# Supplementary Note: Stepwise Substitutions in a Nanobody Directed at MreB

The target is the rod shape-determining protein MreB from Pseudomonadales, in a sequence that may be one domain of it; the binder is a nanobody (VHH).

Target sequence: MRKALTVELYVKVATDTFRISLLSEPGREQSFRSTEVFTTRRLLVGEFSIAENCLKKAIASVVGKSLIPKSVAVVIHPEEMVDGGLSQVEERIYRELCYGAGARKVALWVGKDLSPSELRKLLDKV

Starting binder sequence: QVQLQESGGGLVQPGGSLRLSCAASGSRKNEISRGWYRQPPGKQREWVATITYRGFPRYADSVKGRFAISRDNAKNTVYLQMNDLKPEDTAVYYCNALNIETDSWGQGTQVTVSS

Here is the predicted structure of the unmutated complex.
């Protein structure tokens, strides 16, 4: 069995924007603003295909091309429109967004920013 | 709202096969995914398979290689081909449609795998 390289990402979601860092390089966050609007008045991810395309390109940019197969794990962290917590539908949408963008493993977080060790703990539960 | 109707459940012996169908009424507008979940007796509902609006399938580990999800967009119908069925596959199977603001569930179809 070939050994796959696992890439672990912290993905924060704000208005029309993803901010992404590698768990291995937490101080090197990159910001990716969507060229088309995906945030609506009621939903941070209101235009799913636009958000998905943006995130897919963003993850590809951060991960880069490799001759070695890569498995992508994501903690997704919506930073806006989270008052009162997320509904079950909202949680499913964030997970589906990450899967469509190329993640194989997804954890969802709402709250304060997490350290790399806290993020890895979330990913281990998935 | 999308309305979903499952069919194709029944009683089957271990090693047998069934094909479940999920017909949807309504538009595919804002569709994210269609899928199958199951609720075994006395247990919580668990995810089985998903097919995205782009046609990409994903499977729970427990069914990989045995189950296949597919879609026929002309009929607005999603299928779950279940092969090599085992007693632990016994459950009520529910189809699901996830859209941007809602998810919709069918009424369920019973699958029983027994000698």
């Amino acid at each position: 069995m070939r050994k796959a390289l696992t890439v672990e990402l912290y993905v924060k979601v704000a208005t029309d924007t993803f901010r992404i860092s590698l768990l291995s390089e937490p101080g090197r966050e990159q910001s990716f603003r969507s060229t088309e609007v995906f945030t609506t008045r009621r939903l941070l991810v209101g235009e799913f295909s636009i958000a998905e395309n943006c995130l897919k390109k963003a993850i590809a940019s951060v991960v880069g091309k490799s001759l070695i197969p890569k498995s992508v794990a994501v903690v997704i962290h919506p930073e806006e429109m989270v008052d009162g917590g997320l509904s079950q539908v909202e949680e499913r949408i964030y997970r589906e967004l990450c899967y469509g963008a190329g993640a194989r493993k997804v954890a969802l977080w709402v709250g304060k920013d997490l350290s790399p060790s806290e993020l890895r703990k979330l990913l281990d539960k998935v | 709202q999308v309305q979903l109707q499952e069919s194709g459940g029944g009683l089957v012996q271990p090693g047998g096969s069934l094909r479940l169908s999920c017909a949807a009424s309504g538009s595919r507008k804002n569709e994210i995914s269609r899928g199958w979940y199951r609720q075994p007796p006395g247990k919580q509902r668990e995810w089985v398979a998903t097919i995205t609006y782009r046609g990409f399938p994903r499977y729970a580990d427990s069914v990989k290689g045995r189950f296949a999800i597919s879609r026929d967009n002309a009929k607005n119908t999603v299928y779950l081909q279940m092969n090599d069925l085992k007693p632990e596959d016994t459950a009520v199977y529910y189809c699901n449609a996830l859209n941007i603001e809602t998810d919709s569930w069918g009424q369920g179809t019973q699958v029983t795998v027994s000698s």

All structures here are models, and every stated effect on binding comes from computation on those models, not from an experiment.

## Step 1: Thr52Arg and Arg58Ile

Both substitutions fall in CDR2. In the starting design, which is the first baseline, binder Thr52 only grazes target Glu96, while binder Arg58 forms a salt bridge with Glu96 and lies against Tyr99. The interaction made by the Thr52Arg/Arg58Ile variant is predicted to lose strength against the baseline, which stays unchanged. Arg52 gains salt bridges to target Glu52 and Glu96, a hydrogen bond to the Glu96 backbone and contact with Phe48, but Ile58 holds nothing steadily. Binder Tyr53 also loses its contact with Phe48 and its hydrogen bond to Glu52. The new charge probably does not repay these losses.

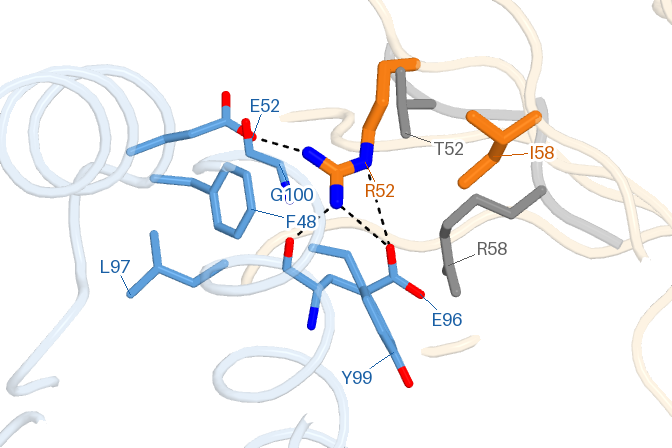
Close-up of Thr52Arg and Arg58Ile, with the old side chains in gray, the new ones in orange and target residues including Phe48, Glu52, Glu96 and Tyr99 in blue. The close-ups each come from a single predicted structure, whose polar contacts are dashed; the discussion ignores those that don't recur across predictions.

## Step 2: Ser33Glu, Asn96Ser and Thr102Tyr

Ser33 (CDR1) lies lightly against target Arg92 and Glu96, Asn96 (CDR3) hydrogen-bonds to Arg92, and Thr102 (CDR3) just meets Val89. On the matter of Ser33Glu/Asn96Ser/Thr102Tyr, predicted binding suffers badly, and the baseline stands. The variant cannot be placed reliably on the target, so its contacts cannot be read. One plausible factor is the negative charge of Glu33 arriving near target Glu96.

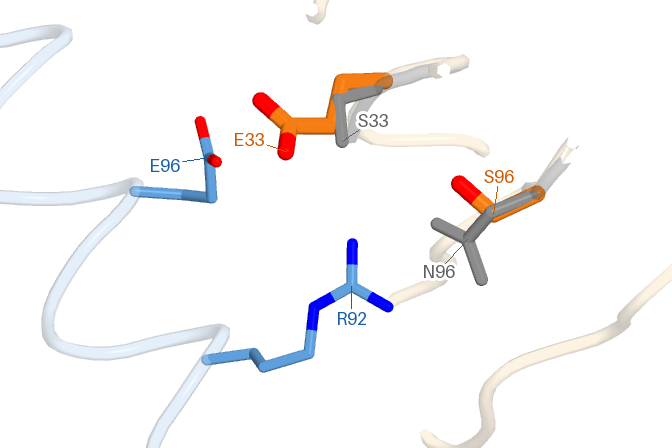
Close-up of Ser33Glu and Asn96Ser near target Arg92 and Glu96, with the variant laid onto the earlier design's pose.

## Step 3: Tyr53Arg and Asp103Leu

Tyr53 (CDR2) rests on target Phe48, Ser49 and Glu52 and hydrogen-bonds to Glu52. Asp103 (CDR3) forms a salt bridge with Arg92. The Tyr53Arg/Asp103Leu variant is probably a much worse binder, and the baseline is kept. Arg53 finds no steady partner, and Leu103 touches Arg92 without a charge pair. The neighboring binder Arg54 also loses its salt bridge to Glu52 and its hydrogen bond to Asn53. Losing the tyrosine ring is a likely contributor, though the two substitutions are not separated here.

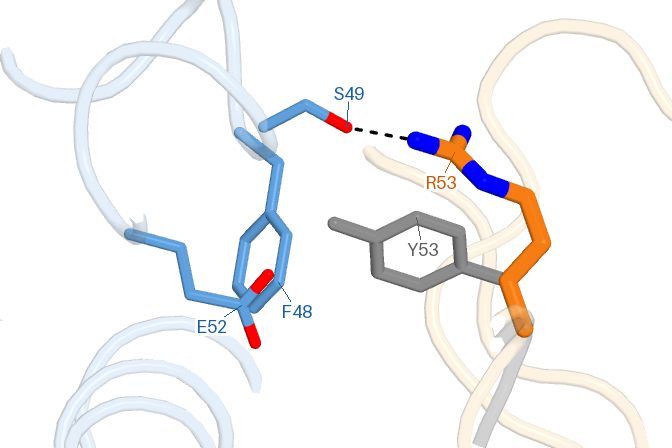
Close-up of Tyr53Arg beside target Phe48, Ser49 and Glu52.

## Step 4: Ser33Gly and Asn99Ser

Ser33 makes its light contact with target Arg92 and Glu96; Asn99 (CDR3) makes a similarly light one with Val89 and Ile93. The Ser33Gly/Asn99Ser variant probably binds far less strongly, so nothing is carried forward. No dependable pose is available. The old contacts are too slight to explain so large a predicted drop; added flexibility from glycine is only a possibility.

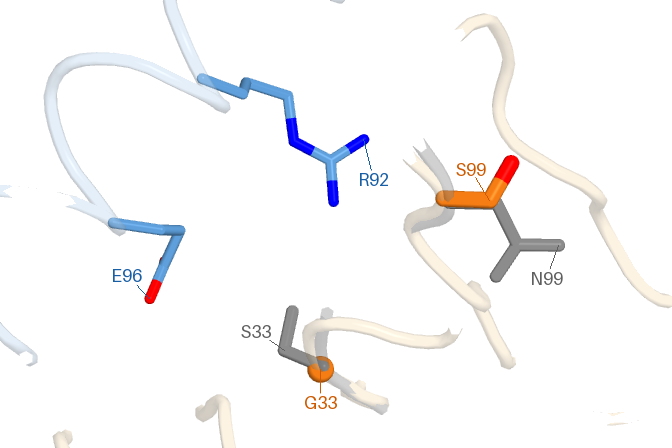
Close-up of Ser33Gly and Asn99Ser, with target Arg92 and Glu96 drawn.

## Step 5: Ser33Ala, Tyr53His and Ile100Pro

Ser33 and Tyr53 have the contacts already described, and Ile100 (CDR3) sits against target Gly46 and Ile93. If the binder takes on Ser33Ala/Tyr53His/Ile100Pro, its engagement with the target will likely be impaired, and the baseline remains. Ala33 has no steady contact. His53 keeps Phe48 and gains a hydrogen bond to Ser49, but loses Glu52. Pro100 touches its surroundings only loosely. Poorer filling by the smaller proline side chain may contribute.

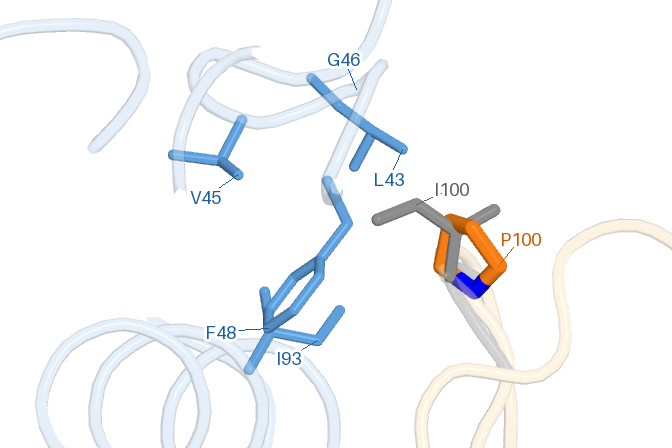
Close-up of Ile100Pro among target Leu43, Val45, Gly46, Phe48 and Ile93.

## Step 6: Ser33Gly, Thr52Val and Tyr53Phe

Ser33 and Thr52 are both peripheral, whereas Tyr53 combines ring contact with a hydrogen bond to target Glu52. The interaction made by the Ser33Gly/Thr52Val/Tyr53Phe variant is predicted to lose much of its strength against the baseline, which does not change. The modelled pose is too uncertain to interpret. Phenylalanine keeps the ring but lacks the hydroxyl, so it cannot make a side-chain hydrogen bond to Glu52; this may matter, but Ser33Gly and Thr52Val come with it.

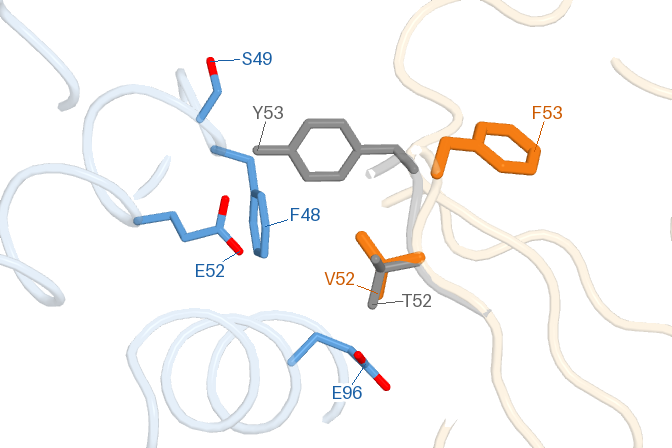
Close-up of Tyr53Phe and Thr52Val near target Phe48, Ser49, Glu52 and Glu96, with the variant laid onto the earlier design's pose.

## Step 7: Ser33Ala and Phe56Leu

Ser33 has only its light contact with target Arg92 and Glu96, and Phe56 (CDR2) has no steady contact at all. On the matter of Ser33Ala/Phe56Leu, predicted binding improves. Both substitutions are carried forward, and this variant becomes the baseline. Neither Ala33 nor Leu56 gains a steady target contact, so the contacts do not explain the improvement.

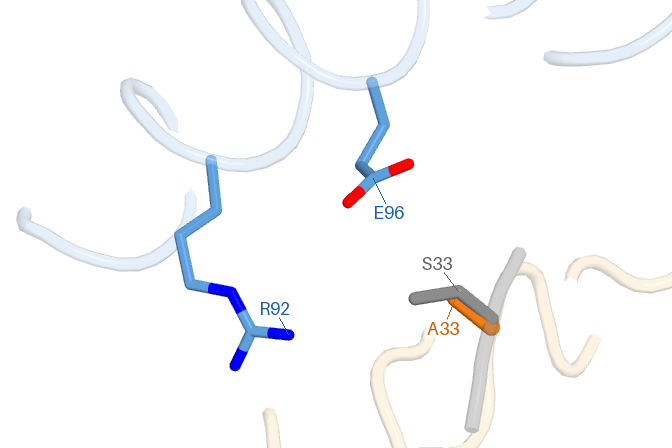
Close-up of Ser33Ala, with target Arg92 and Glu96 drawn.

## Step 8: Arg54Asn, Ile100Val and Thr102Ser

In the new baseline, Arg54 (CDR2) forms a salt bridge with target Glu52 and a hydrogen bond to Asn53. Ile100 now reaches Leu43, Gly46, Phe48 and Ile93, and Thr102 still just meets Val89. The Arg54Asn/Ile100Val/Thr102Ser variant is probably a worse binder, and the baseline holds. Asn54 only brushes Glu52, Val100 retains Leu43 alone, and Ser102 behaves like threonine. The loss of a positive charge facing Glu52 and the shorter side chain at position 100 both fit the result.

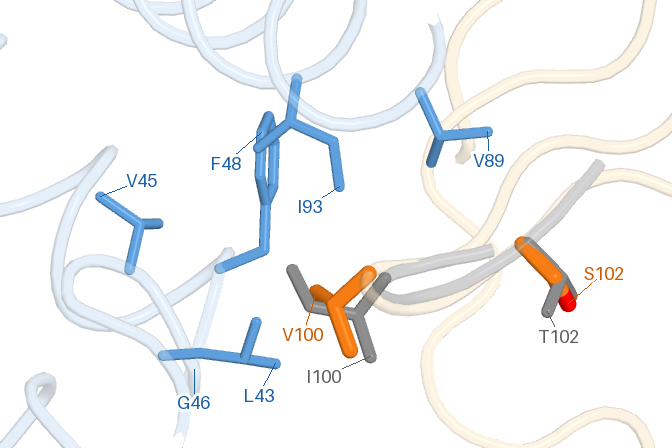
Close-up of Ile100Val and Thr102Ser near target Leu43, Val45, Gly46, Phe48, Val89 and Ile93.

## Step 9: Tyr53Thr, Asn96Phe and Glu101Arg

Tyr53 holds target Phe48, Ser49 and Glu52, Asn96 hydrogen-bonds to Arg92, and Glu101 (CDR3) pairs with Arg42 while touching Leu43. The Tyr53Thr/Asn96Phe/Glu101Arg variant probably binds far less strongly, leaving the baseline in place. No trustworthy contacts emerge. Arg101 would face target Arg42 with like charge, a likely penalty, though three changes share the outcome.

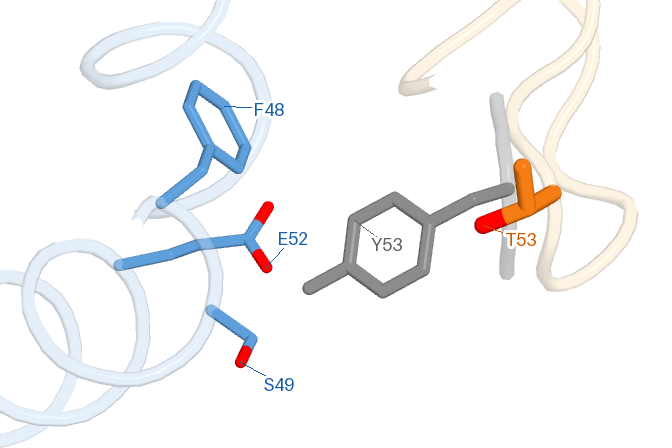
Close-up of Tyr53Thr near target Phe48, Ser49 and Glu52, with the variant laid onto the earlier design's pose.

## Step 10: Ile32Arg, Thr50Gly and Arg54Gln

Ile32 (CDR1) sits on target Phe48, Thr50 (CDR2) lightly meets Glu96, and Arg54 pairs with Glu52. If the binder takes on Ile32Arg/Thr50Gly/Arg54Gln, its engagement with the target will likely be severely impaired; the baseline is retained. The variant has no reliable placement. Placing a charge where a greasy side chain met Phe48, while removing the charge that met Glu52, is a reasonable explanation.

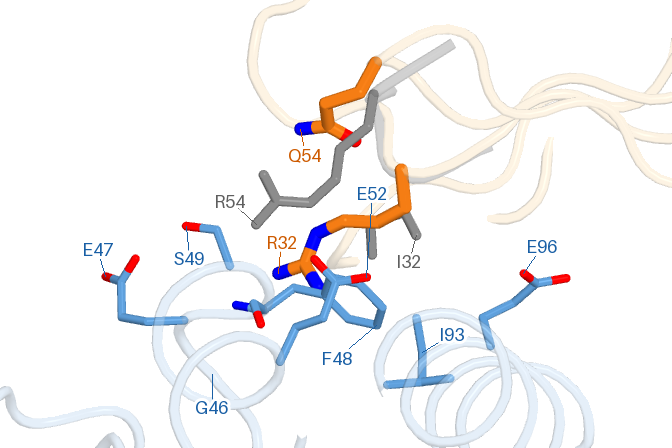
Close-up of Ile32Arg and Arg54Gln, with target residues including Phe48, Glu52, Ile93 and Glu96 drawn and the variant laid onto the earlier design's pose.

## Step 11: Leu56Arg, Ile100Val and Thr102Glu

Leu56 has no steady contact, Ile100 spans target Leu43, Gly46, Phe48 and Ile93, and Thr102 grazes Val89. The interaction made by the Leu56Arg/Ile100Val/Thr102Glu variant is predicted to lose strength against the baseline, which stands. Arg56 comes close to target Lys56, Val100 again keeps only Leu43, and Glu102 still just grazes Val89. Repulsion between the like charges at Arg56 and Lys56 may add to the reduced contact at position 100.

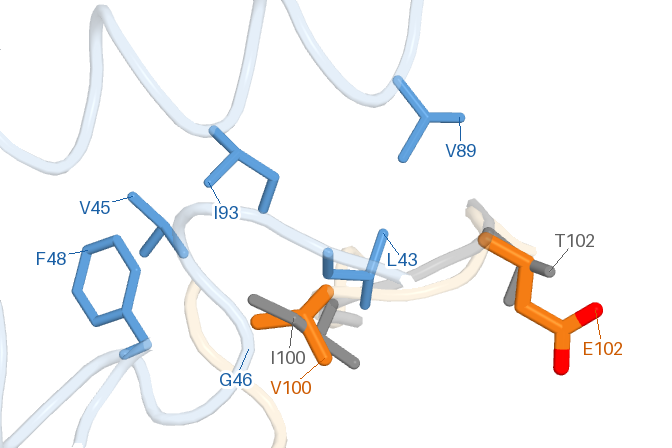
Close-up of Ile100Val and Thr102Glu near target Leu43, Val45, Gly46, Phe48, Val89 and Ile93.

## Step 12: Thr52Asn, Ile100Leu and Asp103Leu

Thr52 is peripheral, Ile100 has its four target neighbors, and Asp103 pairs with Arg92 while touching Val89. On the matter of Thr52Asn/Ile100Leu/Asp103Leu, predicted binding improves. All three substitutions are carried forward into a new baseline. Leu100 keeps Leu43 and Gly46, Leu103 only skims Val89 and Arg92, and Asn52 has no steady contact. Framework Tyr37 gains a hydrogen bond to Arg92, while Asn96 loses its own. Direct contacts are mostly reduced, so they do not clearly account for the improvement.

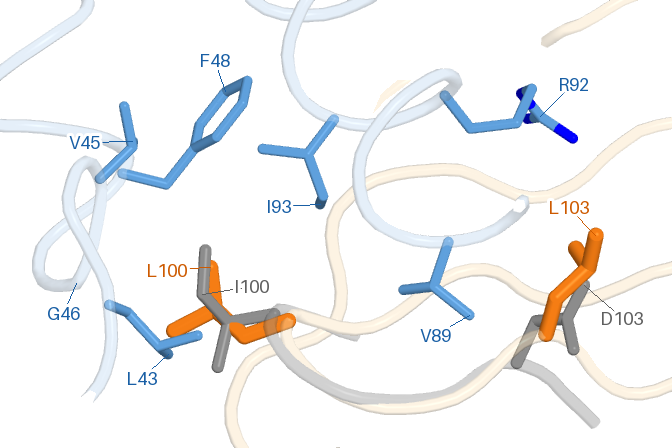
Close-up of Ile100Leu and Asp103Leu near target Leu43, Val45, Gly46, Phe48, Val89, Arg92 and Ile93.

## Step 13: Thr50Val, Arg58Tyr and Leu103Lys

Thr50 lightly meets target Glu96, Arg58 pairs with Glu96 and covers Tyr99, and Leu103 skims Val89 and Arg92. The Thr50Val/Arg58Tyr/Leu103Lys variant is probably a much worse binder, and the baseline persists. Its pose is unreliable. Tyrosine cannot replace the salt bridge to Glu96, and Lys103 would bring positive charge towards Arg92; either may contribute.

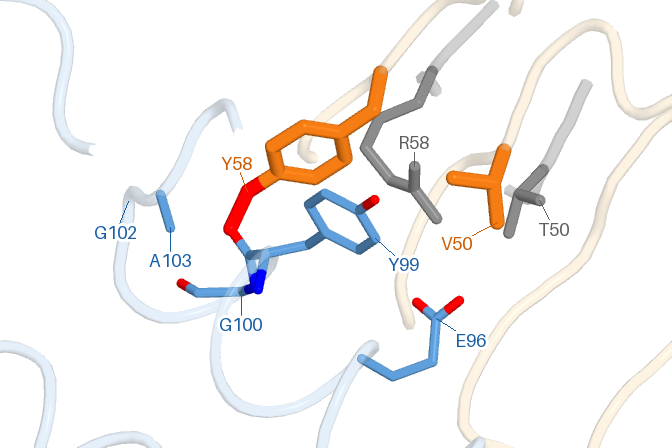
Close-up of Arg58Tyr and Thr50Val, with target residues including Glu96 and Tyr99 drawn.

## Step 14: Ala33Pro, Asn96Tyr and Leu100Ile

Ala33 and Asn96 make only light contacts, the latter with target Arg92, and Leu100 sits on Leu43 and Gly46. The Ala33Pro/Asn96Tyr/Leu100Ile variant probably binds far less strongly, so the baseline is unchanged. The binder shifts on the target: Pro33 meets Phe48, Tyr96 meets Arg92, and Ile100 moves to Gly46 and Glu47. Tyr37 and Arg45 of the binder gain hydrogen bonds involving Gln88, but Ile32 loses Phe48, Ile93 and Glu96. Bulkier side chains at positions 33 and 96 may force the shift.

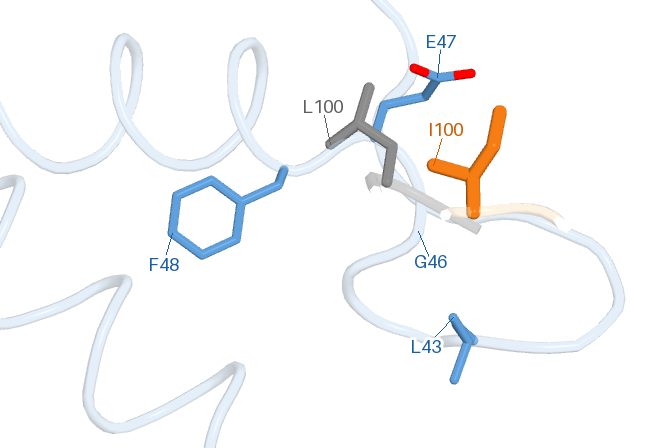
Close-up of Leu100Ile near target Leu43, Gly46, Glu47 and Phe48, with the old binder laid onto the new pose.

## Step 15: Asn99Thr and Thr102Ser

Asn99 lightly meets target Val89 and Ile93, and Thr102 lightly meets Val89. If the binder takes on Asn99Thr/Thr102Ser, its engagement with the target will likely be preserved, and the baseline is not replaced. Thr99 and Ser102 repeat the same light contacts, in keeping with two small polar exchanges. The salt bridge from Glu101 to target Arg42 disappears from the model without an evident predicted cost.

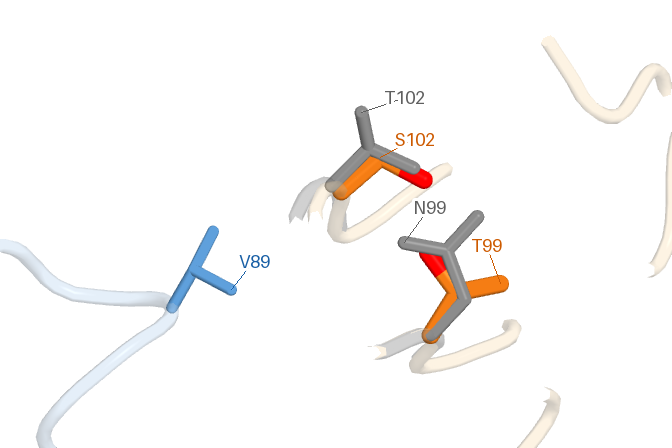
Close-up of Asn99Thr and Thr102Ser beside target Val89.

## Step 16: Ile32Trp and Asn96Gln

Ile32 now sits on target Phe48, Ile93 and Glu96, while Asn96 skims Arg92. The interaction made by the Ile32Trp/Asn96Gln variant is predicted to lose much of its strength against the baseline, which remains. The binder shifts, neither new side chain has a steady contact, and Glu101 loses Arg42. Tryptophan is probably too large for the space that isoleucine occupies.

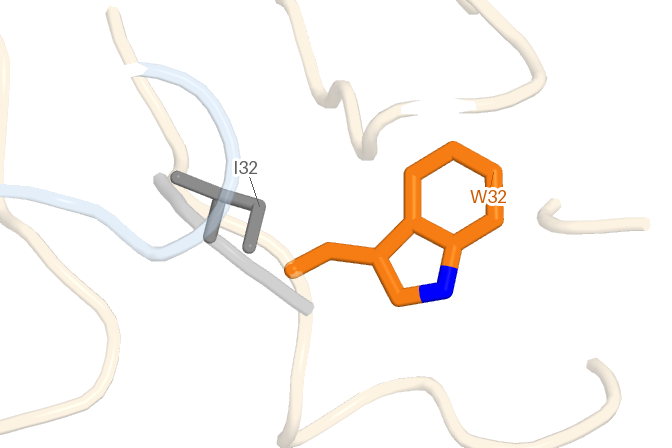
Close-up of Ile32Trp, with the old binder laid onto the new pose and no target residue near enough to be drawn.

## Step 17: Ile32His and Arg54Asn

Ile32 has the same three target neighbors, and Arg54 pairs with Glu52 and hydrogen-bonds to Asn53. On the matter of Ile32His/Arg54Asn, predicted binding suffers badly, and the baseline continues. No dependable contacts can be described. A more polar side chain against Phe48 and Ile93, together with the lost charge opposite Glu52, plausibly weakens both sites.

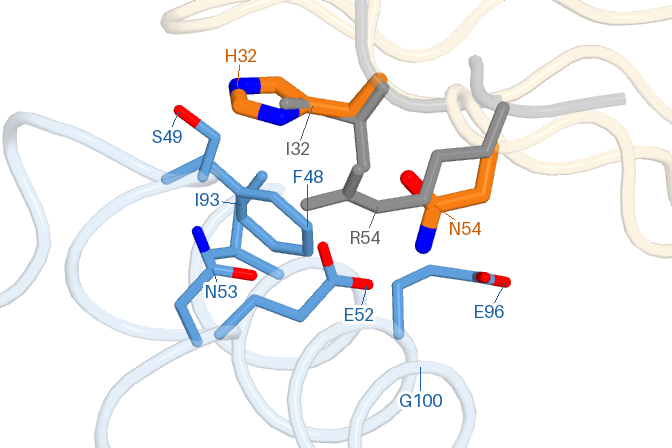
Close-up of Ile32His and Arg54Asn, with target residues including Phe48, Glu52, Asn53, Ile93 and Glu96 drawn and the variant laid onto the earlier design's pose.

## Step 18: Leu98Pro and Glu101Arg

Leu98 (CDR3) lies against target Arg92 and Ile93, and Glu101 pairs with Arg42. The Leu98Pro/Glu101Arg variant is probably a much worse binder, and the baseline is kept. The pose cannot be trusted. Arg101 would again set like charge against Arg42, while proline offers a smaller surface than leucine.

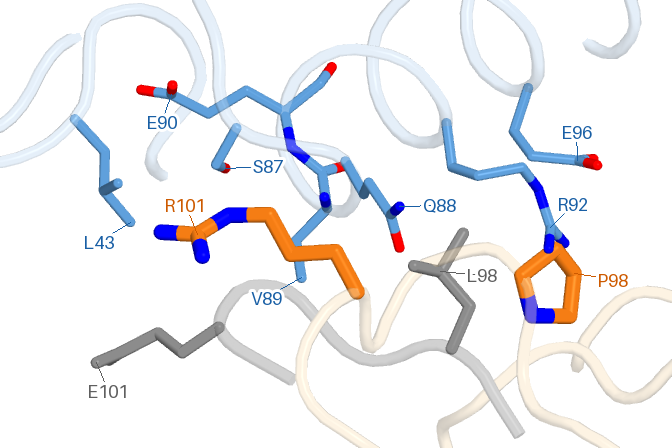
Close-up of Glu101Arg and Leu98Pro, with target residues including Leu43, Val89, Arg92 and Glu96 drawn and the variant laid onto the earlier design's pose.

## Best Design and What the Target Favors

The best predicted design is the variant from step 12, which differs from the start by Ser33Ala, Thr52Asn, Phe56Leu, Ile100Leu and Asp103Leu.

Final binder sequence: QVQLQESGGGLVQPGGSLRLSCAASGSRKNEIARGWYRQPPGKQREWVATINYRGLPRYADSVKGRFAISRDNAKNTVYLQMNDLKPEDTAVYYCNALNLETLSWGQGTQVTVSS

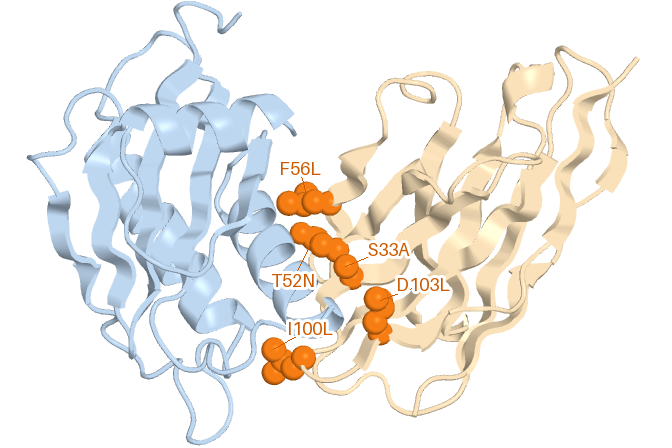
The whole final complex, with the target in pale blue, the binder in pale orange and the side chains that differ from the start as orange spheres.

The predictions favor a binder that joins greasy contacts to well-placed charges. At position 32, isoleucine suits target Phe48 and Ile93; arginine, tryptophan and histidine all accompany large predicted losses, always with other changes. At position 53, tyrosine offers both a ring and a hydrogen bond to Glu52, and arginine, histidine, phenylalanine and threonine each appear only in weaker variants.

Arginines at positions 54 and 58 suit the acidic Glu52 and Glu96. No variant that replaces either one matches its baseline, although none tests the replacement alone.

In CDR3, the predictions favor leucine at position 100 over valine or proline, and leucine at position 98 over the one proline tried. Glutamate at position 101 suits Arg42, and arginine there is best avoided, yet step 15 suggests that the salt bridge itself is not essential. The pairing of Asp103 with Arg92 also seems dispensable, since leucine is present in the best design.

Positions that touch the target lightly still call for care. Alanine is acceptable at position 33, while glutamate, glycine and proline occur only in much weaker variants. Small polar side chains serve at positions 99 and 102. Because most substitutions are tested in groups, these preferences remain predictions about combinations more than verdicts on single residues.